A binder for the MI domain of Dictyostelium discoideum von Willebrand factor A domain-containing protein DDB_G0286969 faces a mixed surface. It must cover exposed nonpolar side chains while accommodating nearby glutamates and lysines, whose charges are costly to withdraw from water. The binder here is a 116-residue nanobody.

Target sequence: KIEDDISMTLDEYAETQDIDEAIECIKEINEPTVLGKQFNIFIMKSLERKEKEKQLIIELFSGILTAQLFNAEQIKEGLKEIIDTIEDIEIDLPFSGVFVATIVGICIESEIFPLNYLEEAYA

Starting nanobody: EVQLVESGGGLVQPGRSLTLSCAASGFTSSIYAMGWYRQAPGKQRELVAAINSYATNYADSVKGRFTISRDNAKNSIYLQMNSLRPEDTALYYCAAGVLDEWEPYWGQGTQVTVSS

Computed backbone of the complex, before any changes:
């Protein structure tokens, strides 16, 4: 059910480009005990979208961080499996690796992650 | 017509360097990302390096040895391949991610063979 709600939110956001409304929709989906998994689902659903929509999602992601919808531990948890399997994901979804690298870069720039995160996550 | 044309492949000895080039032409929509993928016989195609406006991404096996770069004025990307190894032997494909498209465009590939 969470997957469907995230997909609907991304569909609407791709059309309206209203970051504040998308953040409110994501807040309504959020279940506190599974926010790491929810973040994983958000990224995986984003990877399946057209390149233009992925660019829009990068802007949404900056807003998500500002609104503090996920804490650093939840984001790390959601990204870990994706980063660990990114070369397999790339087989079916070319350019998924550079999208994930963009998301990580935003997290470092926002000081959610320290600079040395790249060495640990991509080791 | 839309084309991605790779060049620069060849036969080289281990430890040597090559530079691959890929020129894009005929695209009516913006190219969001470009990259290099490779496929050895009997293996699946795998990422080598990709670049967009925000980031670069490299396969673990090539980090520190290969560098991707982009020349927007020429609509081209390059792959500098240093310290080449026999396991780098593969057909190297250029790929382009295009806005409003679901699938990337692919070039025909350029062969790189690293052998004594």
């Amino acid at each position: 059910k969470i997957e469907d709600d995230i997909s609907m939110t991304l569909d609407e956001y791709a059309e309206t480009q209203d970051i504040d409304e998308a953040i409110e929709c994501i807040k309504e989906i959020n279940e506190p005990t599974v926010l790491g998994k929810q973040f994983n689902i958000f990224i995986m659903k984003s990877l399946e979208r057209k390149e233009k929509e992925k660019q829009l999602i990068i802007e949404l992601f900056s807003g998500i961080l500002t609104a503090q919808l996920f804490n650093a531990e939840q984001i790390k948890e959601g990204l870990k499996e994706i980063i660990d399997t990114i070369e397999d994901i790339e087989i079916d979804l070319p350019f998924s690796g550079v999208f994930v690298a963009t998301i990580v870069g935003i997290c470092i720039e926002s000081e959610i992650f320290p600079l040395n995160y790249l060495e640990e996550a991509y080791a | 017509e839309v084309q991605l044309v790779e060049s620069g492949g060849g036969l080289v000895q281990p430890g040597r360097s090559l530079t691959l080039s890929c020129a894009a032409s005929g695209f009516t929509s913006s190219i969001y990302a470009m990259g290099w993928y490779r496929q050895a016989p009997g293996k699946q195609r795998e990422l080598v390096a990709a670049i967009n406006s925000y980031a670069t991404n490299y396969a673990d096996s090539v980090k520190g040895r290969f560098t991707i770069s982009r020349d927007n004025a020429k609509n081209s990307i390059y792959l500098q391949m240093n310290s080449l190894r026999p396991e780098d032997t593969a057909l190297y494909y250029c790929a382009a991610g295009v806005l409003d498209e679901w699938e990337p465009y692919w070039g025909q590939g350029t062969q790189v063979t690293v052998s004594s």

Numbering is sequential along each chain and follows no antibody scheme. All structures and binding effects described here are computed, not measured. Each step makes replacements in the template, the best design so far.

## Step 1: Y32D

In CDR1, Y32 rests against target E51 and Q55. With Y32D, the binder is expected to bind more tightly. The aspartate hydrogen-bonds to target Q55, and binder L99 gains a backbone hydrogen bond with target K52. These bonds may outweigh repulsion from target E51. Y32D enters the template.

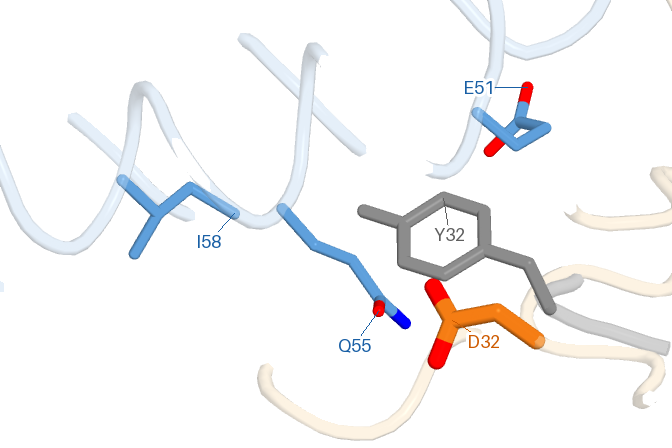
Y32D beside target E51, Q55 and I58, with the old side chain gray, the new one orange and target residues blue. Each close-up shows one of several predicted models, with close polar atoms joined by dashes; the text follows the consensus of the predictions, so the two can differ.

## Step 2: T56L+G97N+E101Q

All three original residues make only glancing contact: T56 with target V98 and A101, binder G97 with target E51 and F95, and binder E101 with target K50 and E51. In this binder, the combination reduces predicted binding. N97 and the Q101 backbone hydrogen-bond to target E51, but binder A50 and Y54 lose nonpolar contacts, which may cost more.

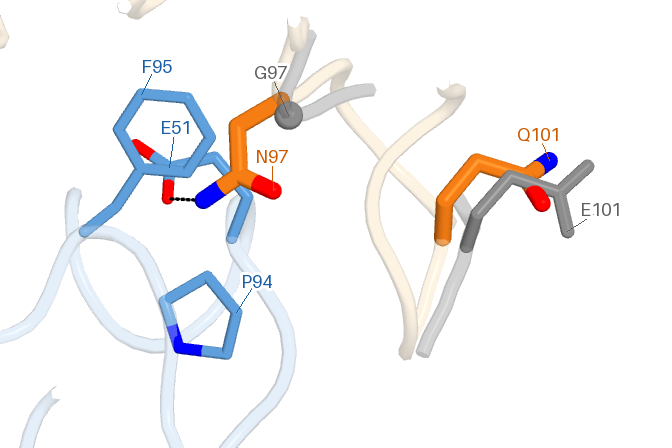
G97N and E101Q with target E51, P94 and F95.

## Step 3: L99W

In CDR3, L99 lies against target E51, K52 and Q55. Relative to the template, L99W scarcely alters the modelled association. Tryptophan keeps the contact and backbone bond with target K52, suggesting that extra bulk adds little. Leucine stays.

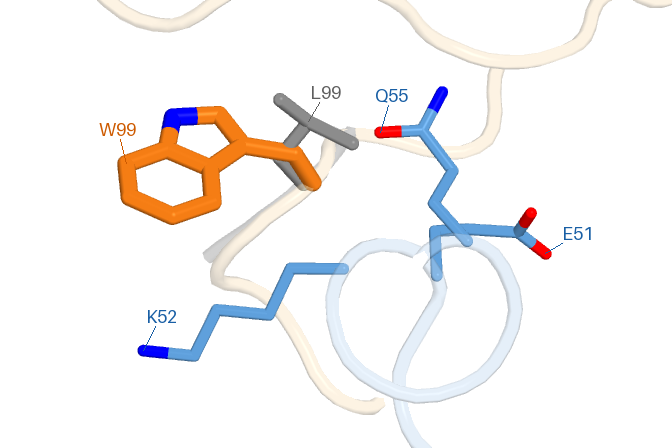
L99W with target E51, K52 and Q55.

## Step 4: Y54G

In CDR2, Y54 covers target I58 and T102. Under Y54G, the interface is predicted to weaken. Glycine only grazes target T102, so lost surface burial, and perhaps a looser loop, are likely causes.

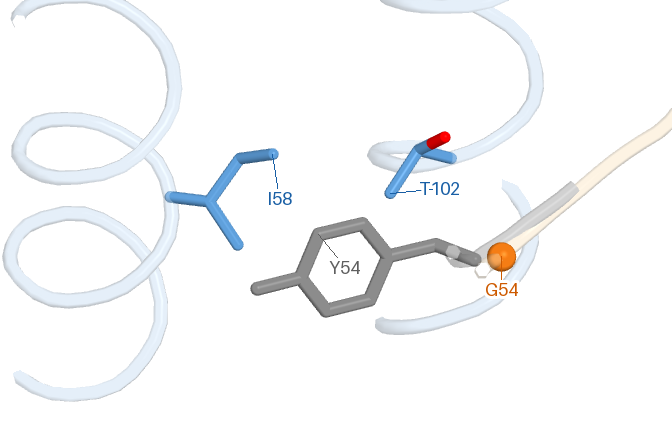
Y54G with target I58 and T102.

## Step 5: N57Y

In CDR2, N57 meets target G97 and V98. When it comes to N57Y, computed binding gets better. The ring keeps both contacts and reaches target I86 and Y122, probably burying more nonpolar surface. The template becomes Y32D+N57Y.

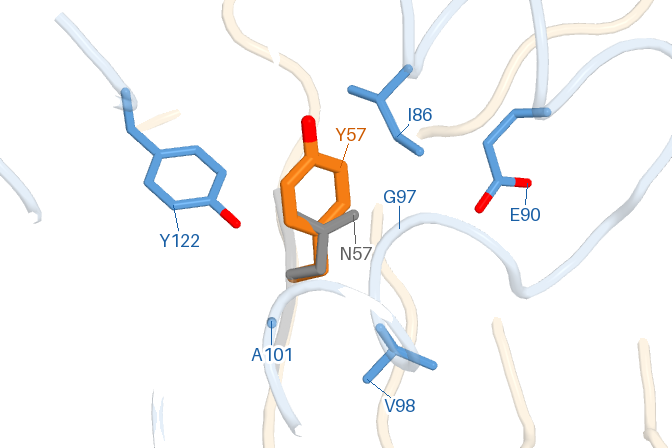
N57Y with target I86, G97, V98 and Y122.

## Step 6: Y57N+E101D+W102K

Y57 spans that enlarged patch, while in CDR3 E101 skims target K50 and E51, and W102 leans on target R49 and K50. With these replacements, the binder is expected to bind about as tightly. N57 has a shorter reach, and D101 and K102 make little contact. The contacts do not explain why the losses are tolerated. The template stands.

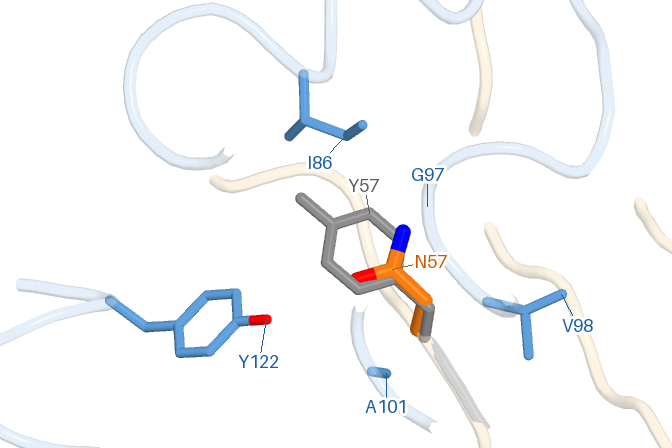
Y57N with target I86, G97, V98 and Y122.

## Step 7: D32K+A33L+Y57M

In the template, D32 bonds to target Q55, A33 touches target F95, and Y57 reaches target I86 and Y122. This combination reduces predicted binding. L33 adds contact with target E51, but K32 finds no steady partner and M57 keeps only target G97 and V98. Either loss could contribute.

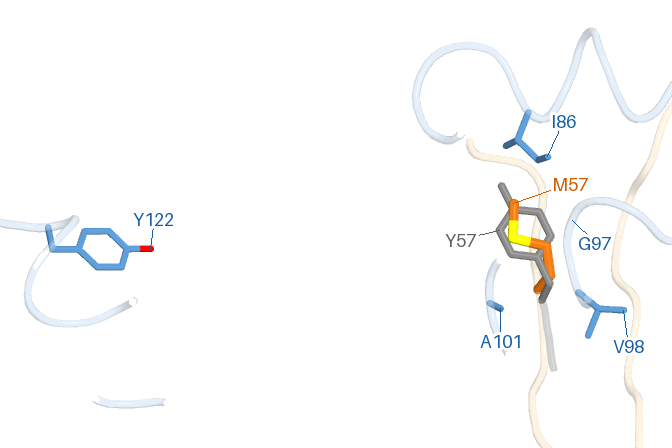
Y57M with target I86, G97, V98 and Y122.

## Step 8: G97A

Binder G97, in CDR3, hardly reaches target E51 and F95. Relative to the template, G97A leaves the modelled association much the same. The added methyl meets both residues, but binder D32 loses its bond to target Q55, possibly cancelling the gain. The template is unchanged.

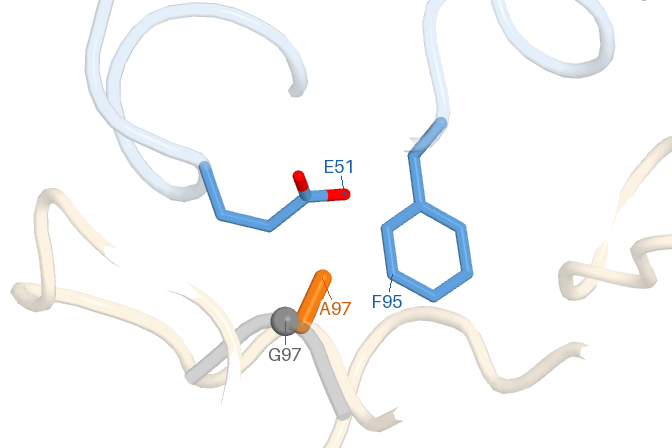
G97A with target E51 and F95.

## Step 9: A50R+V98K+E101H

In CDR2, A50 sits against target F95 and V98; the binder's own V98 and E101 brush target E51. Under these replacements, the predicted interface becomes far weaker. No reliable bound arrangement emerges, so new contacts cannot be assigned. Arginine may not fit beside target F95, though its effect is not isolated.

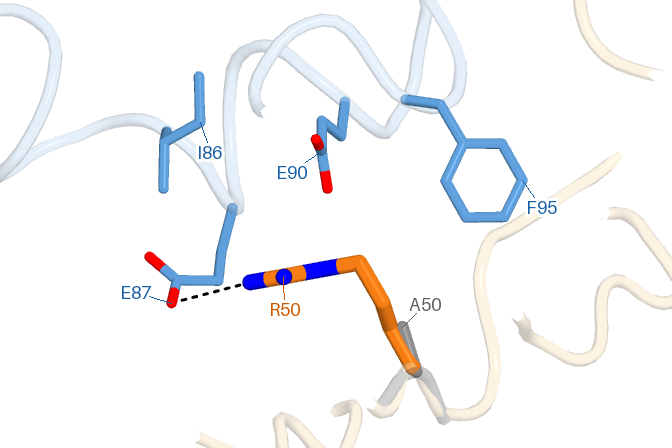
A50R with target I86, E87, E90 and F95, the old binder superimposed on the new pose.

## Step 10: L99N

L99 contacts target E51, K52 and Q55. As for L99N, computed binding stays about where it was. Asparagine touches target K52 and bonds with it backbone to backbone, which may explain why side-chain identity matters little here. The template keeps leucine.

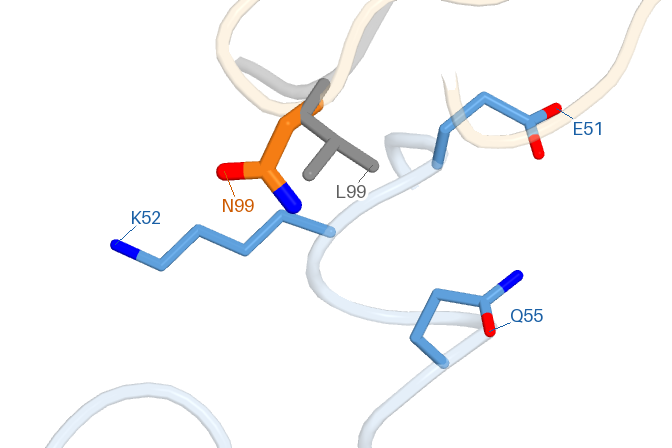
L99N with target E51, K52 and Q55.

## Step 11: A33V+Y57N+W102L

On the binder, A33 adjoins target F95, Y57 extends to target I86 and Y122, and W102 covers target R49 and K50. With this trio, the binder is expected to bind about as tightly. V33 adds contact with target E51 and N57 bonds to the target V98 backbone, perhaps offsetting the lost aromatic contacts. The set is not adopted.

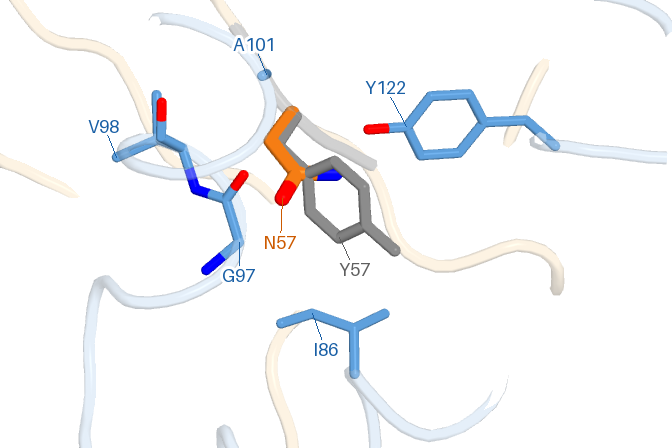
Y57N with target I86, G97, V98 and Y122.

## Step 12: Y57D

Y57 lies across target I86, G97, V98 and Y122. In this binder, Y57D reduces predicted binding. Aspartate gives up target I86 and Y122 and brings negative charge near target E90, probably adding repulsion to the loss of contact.

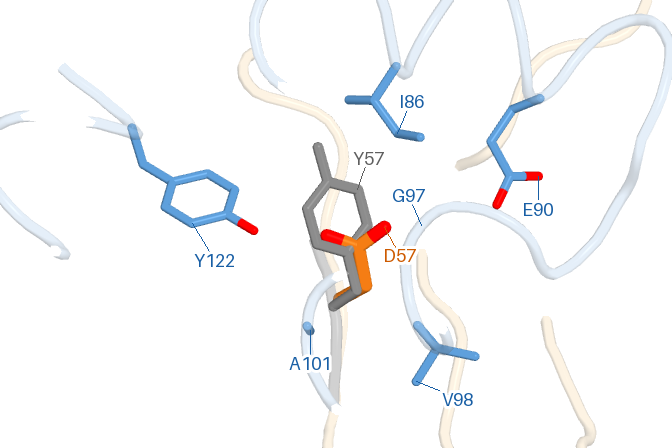
Y57D with target I86, E90, G97, V98 and Y122.

## Step 13: D100H

In CDR3, D100 only skirts target K50 and K52. Relative to the template, D100H greatly weakens the modelled association. Histidine makes little contact, and although hydrogen bonds appear elsewhere, framework Y37 and Q44 lose packing against target E90 and I91. The aspartate may supply longer-range attraction to the lysines; its direct contacts do not explain so large an effect.

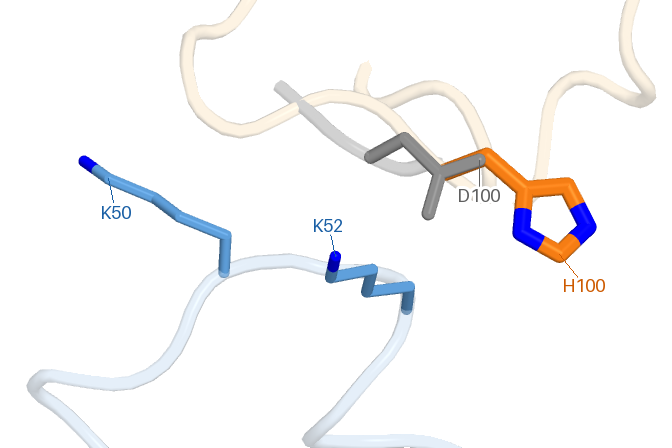
D100H with target K50 and K52.

## Step 14: D32N+Y57N+G97A

In the template, D32 bonds to target Q55, Y57 reaches target I86 and Y122, and G97 grazes target E51 and F95. Under this combination, the predicted interface is neither clearly stronger nor weaker. N32 removes the like charge near target E51 and A97 makes closer contact, possibly balancing the lost ring. The template stands.

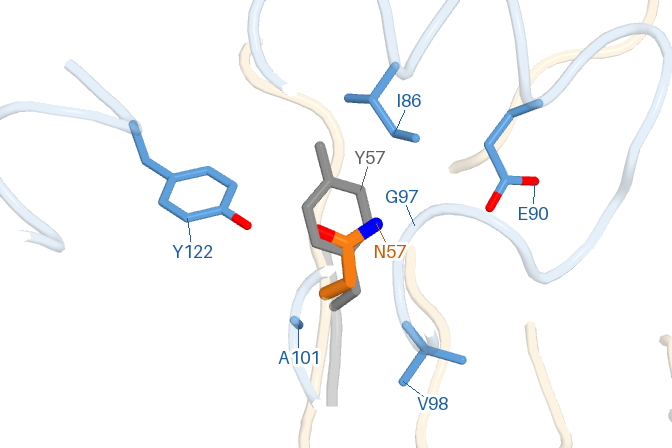
Y57N with target I86, G97, V98 and Y122.

## Step 15: Y54L+L99F+W102Y

Y54 touches target I58 and T102, while binder L99 and W102 line the target stretch from R49 to Q55. When it comes to these replacements, computed binding stays roughly level. L54 retains target T102, F99 target K52 and Q55, and Y102 target R49 and K50, suggesting that other large side chains can serve. None is carried forward.

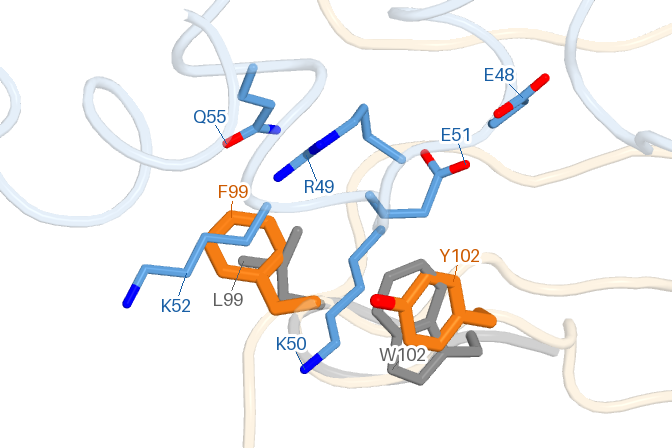
L99F and W102Y with target R49, K50, K52 and Q55.

## Step 16: D32N+A33V+G97A

D32 bonds to target Q55, while binder A33 and, faintly, G97 touch target F95. With these replacements, the binder is expected to bind less tightly. All three new residues contact target E51, but binder Y37, N52 and Y57 lose packing against target E90, V98 and I86, respectively. Each replacement is tolerated in another setting, so together they may shift the binder's seating.

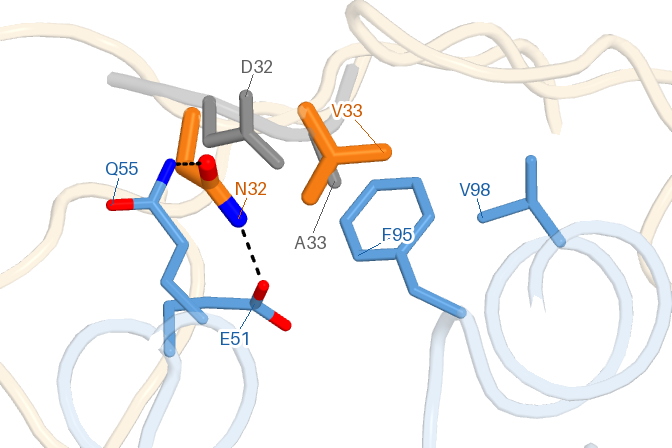
D32N and A33V with target E51, Q55, F95 and V98.

## Step 17: A33T+Y57N+G97A

Binder A33 and G97 border target F95, and Y57 stretches to target I86 and Y122. In this binder, the combination slightly boosts predicted binding. T33 hydrogen-bonds to target E51, and A97 fits against target E51 and F95. These gains may outweigh N57's shorter reach and D32's lost bond to target Q55, though no single replacement can be credited. All three are kept.

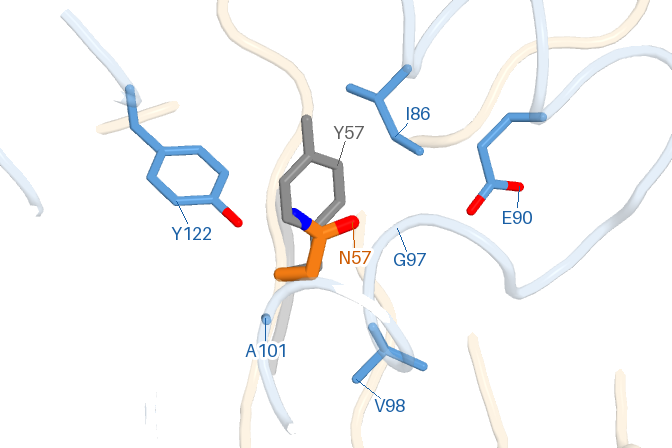
Y57N with target I86, G97, V98 and Y122.

## The resulting design

The best design is Y32D+A33T+G97A, with position 57 back to asparagine. It is predicted to bind far better than the starting nanobody, through a confidently modelled interface.

Final sequence: EVQLVESGGGLVQPGRSLTLSCAASGFTSSIDTMGWYRQAPGKQRELVAAINSYATNYADSVKGRFTISRDNAKNSIYLQMNSLRPEDTALYYCAAAVLDEWEPYWGQGTQVTVSS

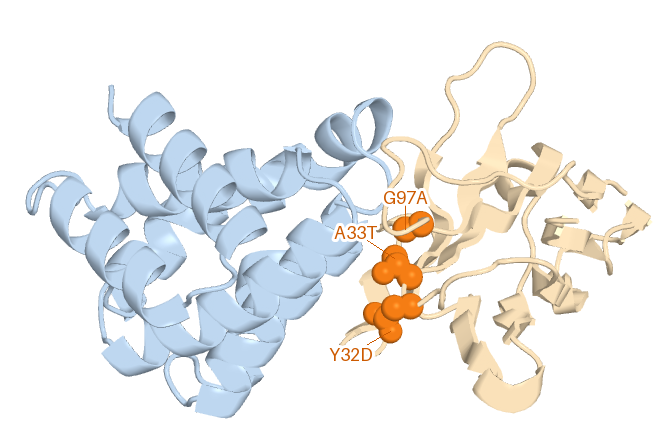
The final complex, with the target pale blue, the binder pale orange and side chains that differ from the start as orange spheres.

## What this target wants

The predictions favor enclosing target P94 and F95 with small binder residues at 33, 50, 95 and 97, together with Y37, P104 and W106. Binder Y37 also hydrogen-bonds to target E90. The roles of binder 37, 95, 104 and 106 rest on contacts alone, since none is varied.

Near target E51 and Q55, the predictions favor aspartate over tyrosine at 32, accompanied in the best design by T33 and A97. They also favor a substantial side chain at 54 and aspartate at 100, near the target lysines. At 57, tyrosine helps as a single replacement, while asparagine serves in several combinations. Position 99 is permissive, as 102 appears to be in combinations.

The predictions argue against Y54G, Y57D and especially D100H. Arginine at 50 and lysine at 32 are also suspect, although each appears only alongside other replacements.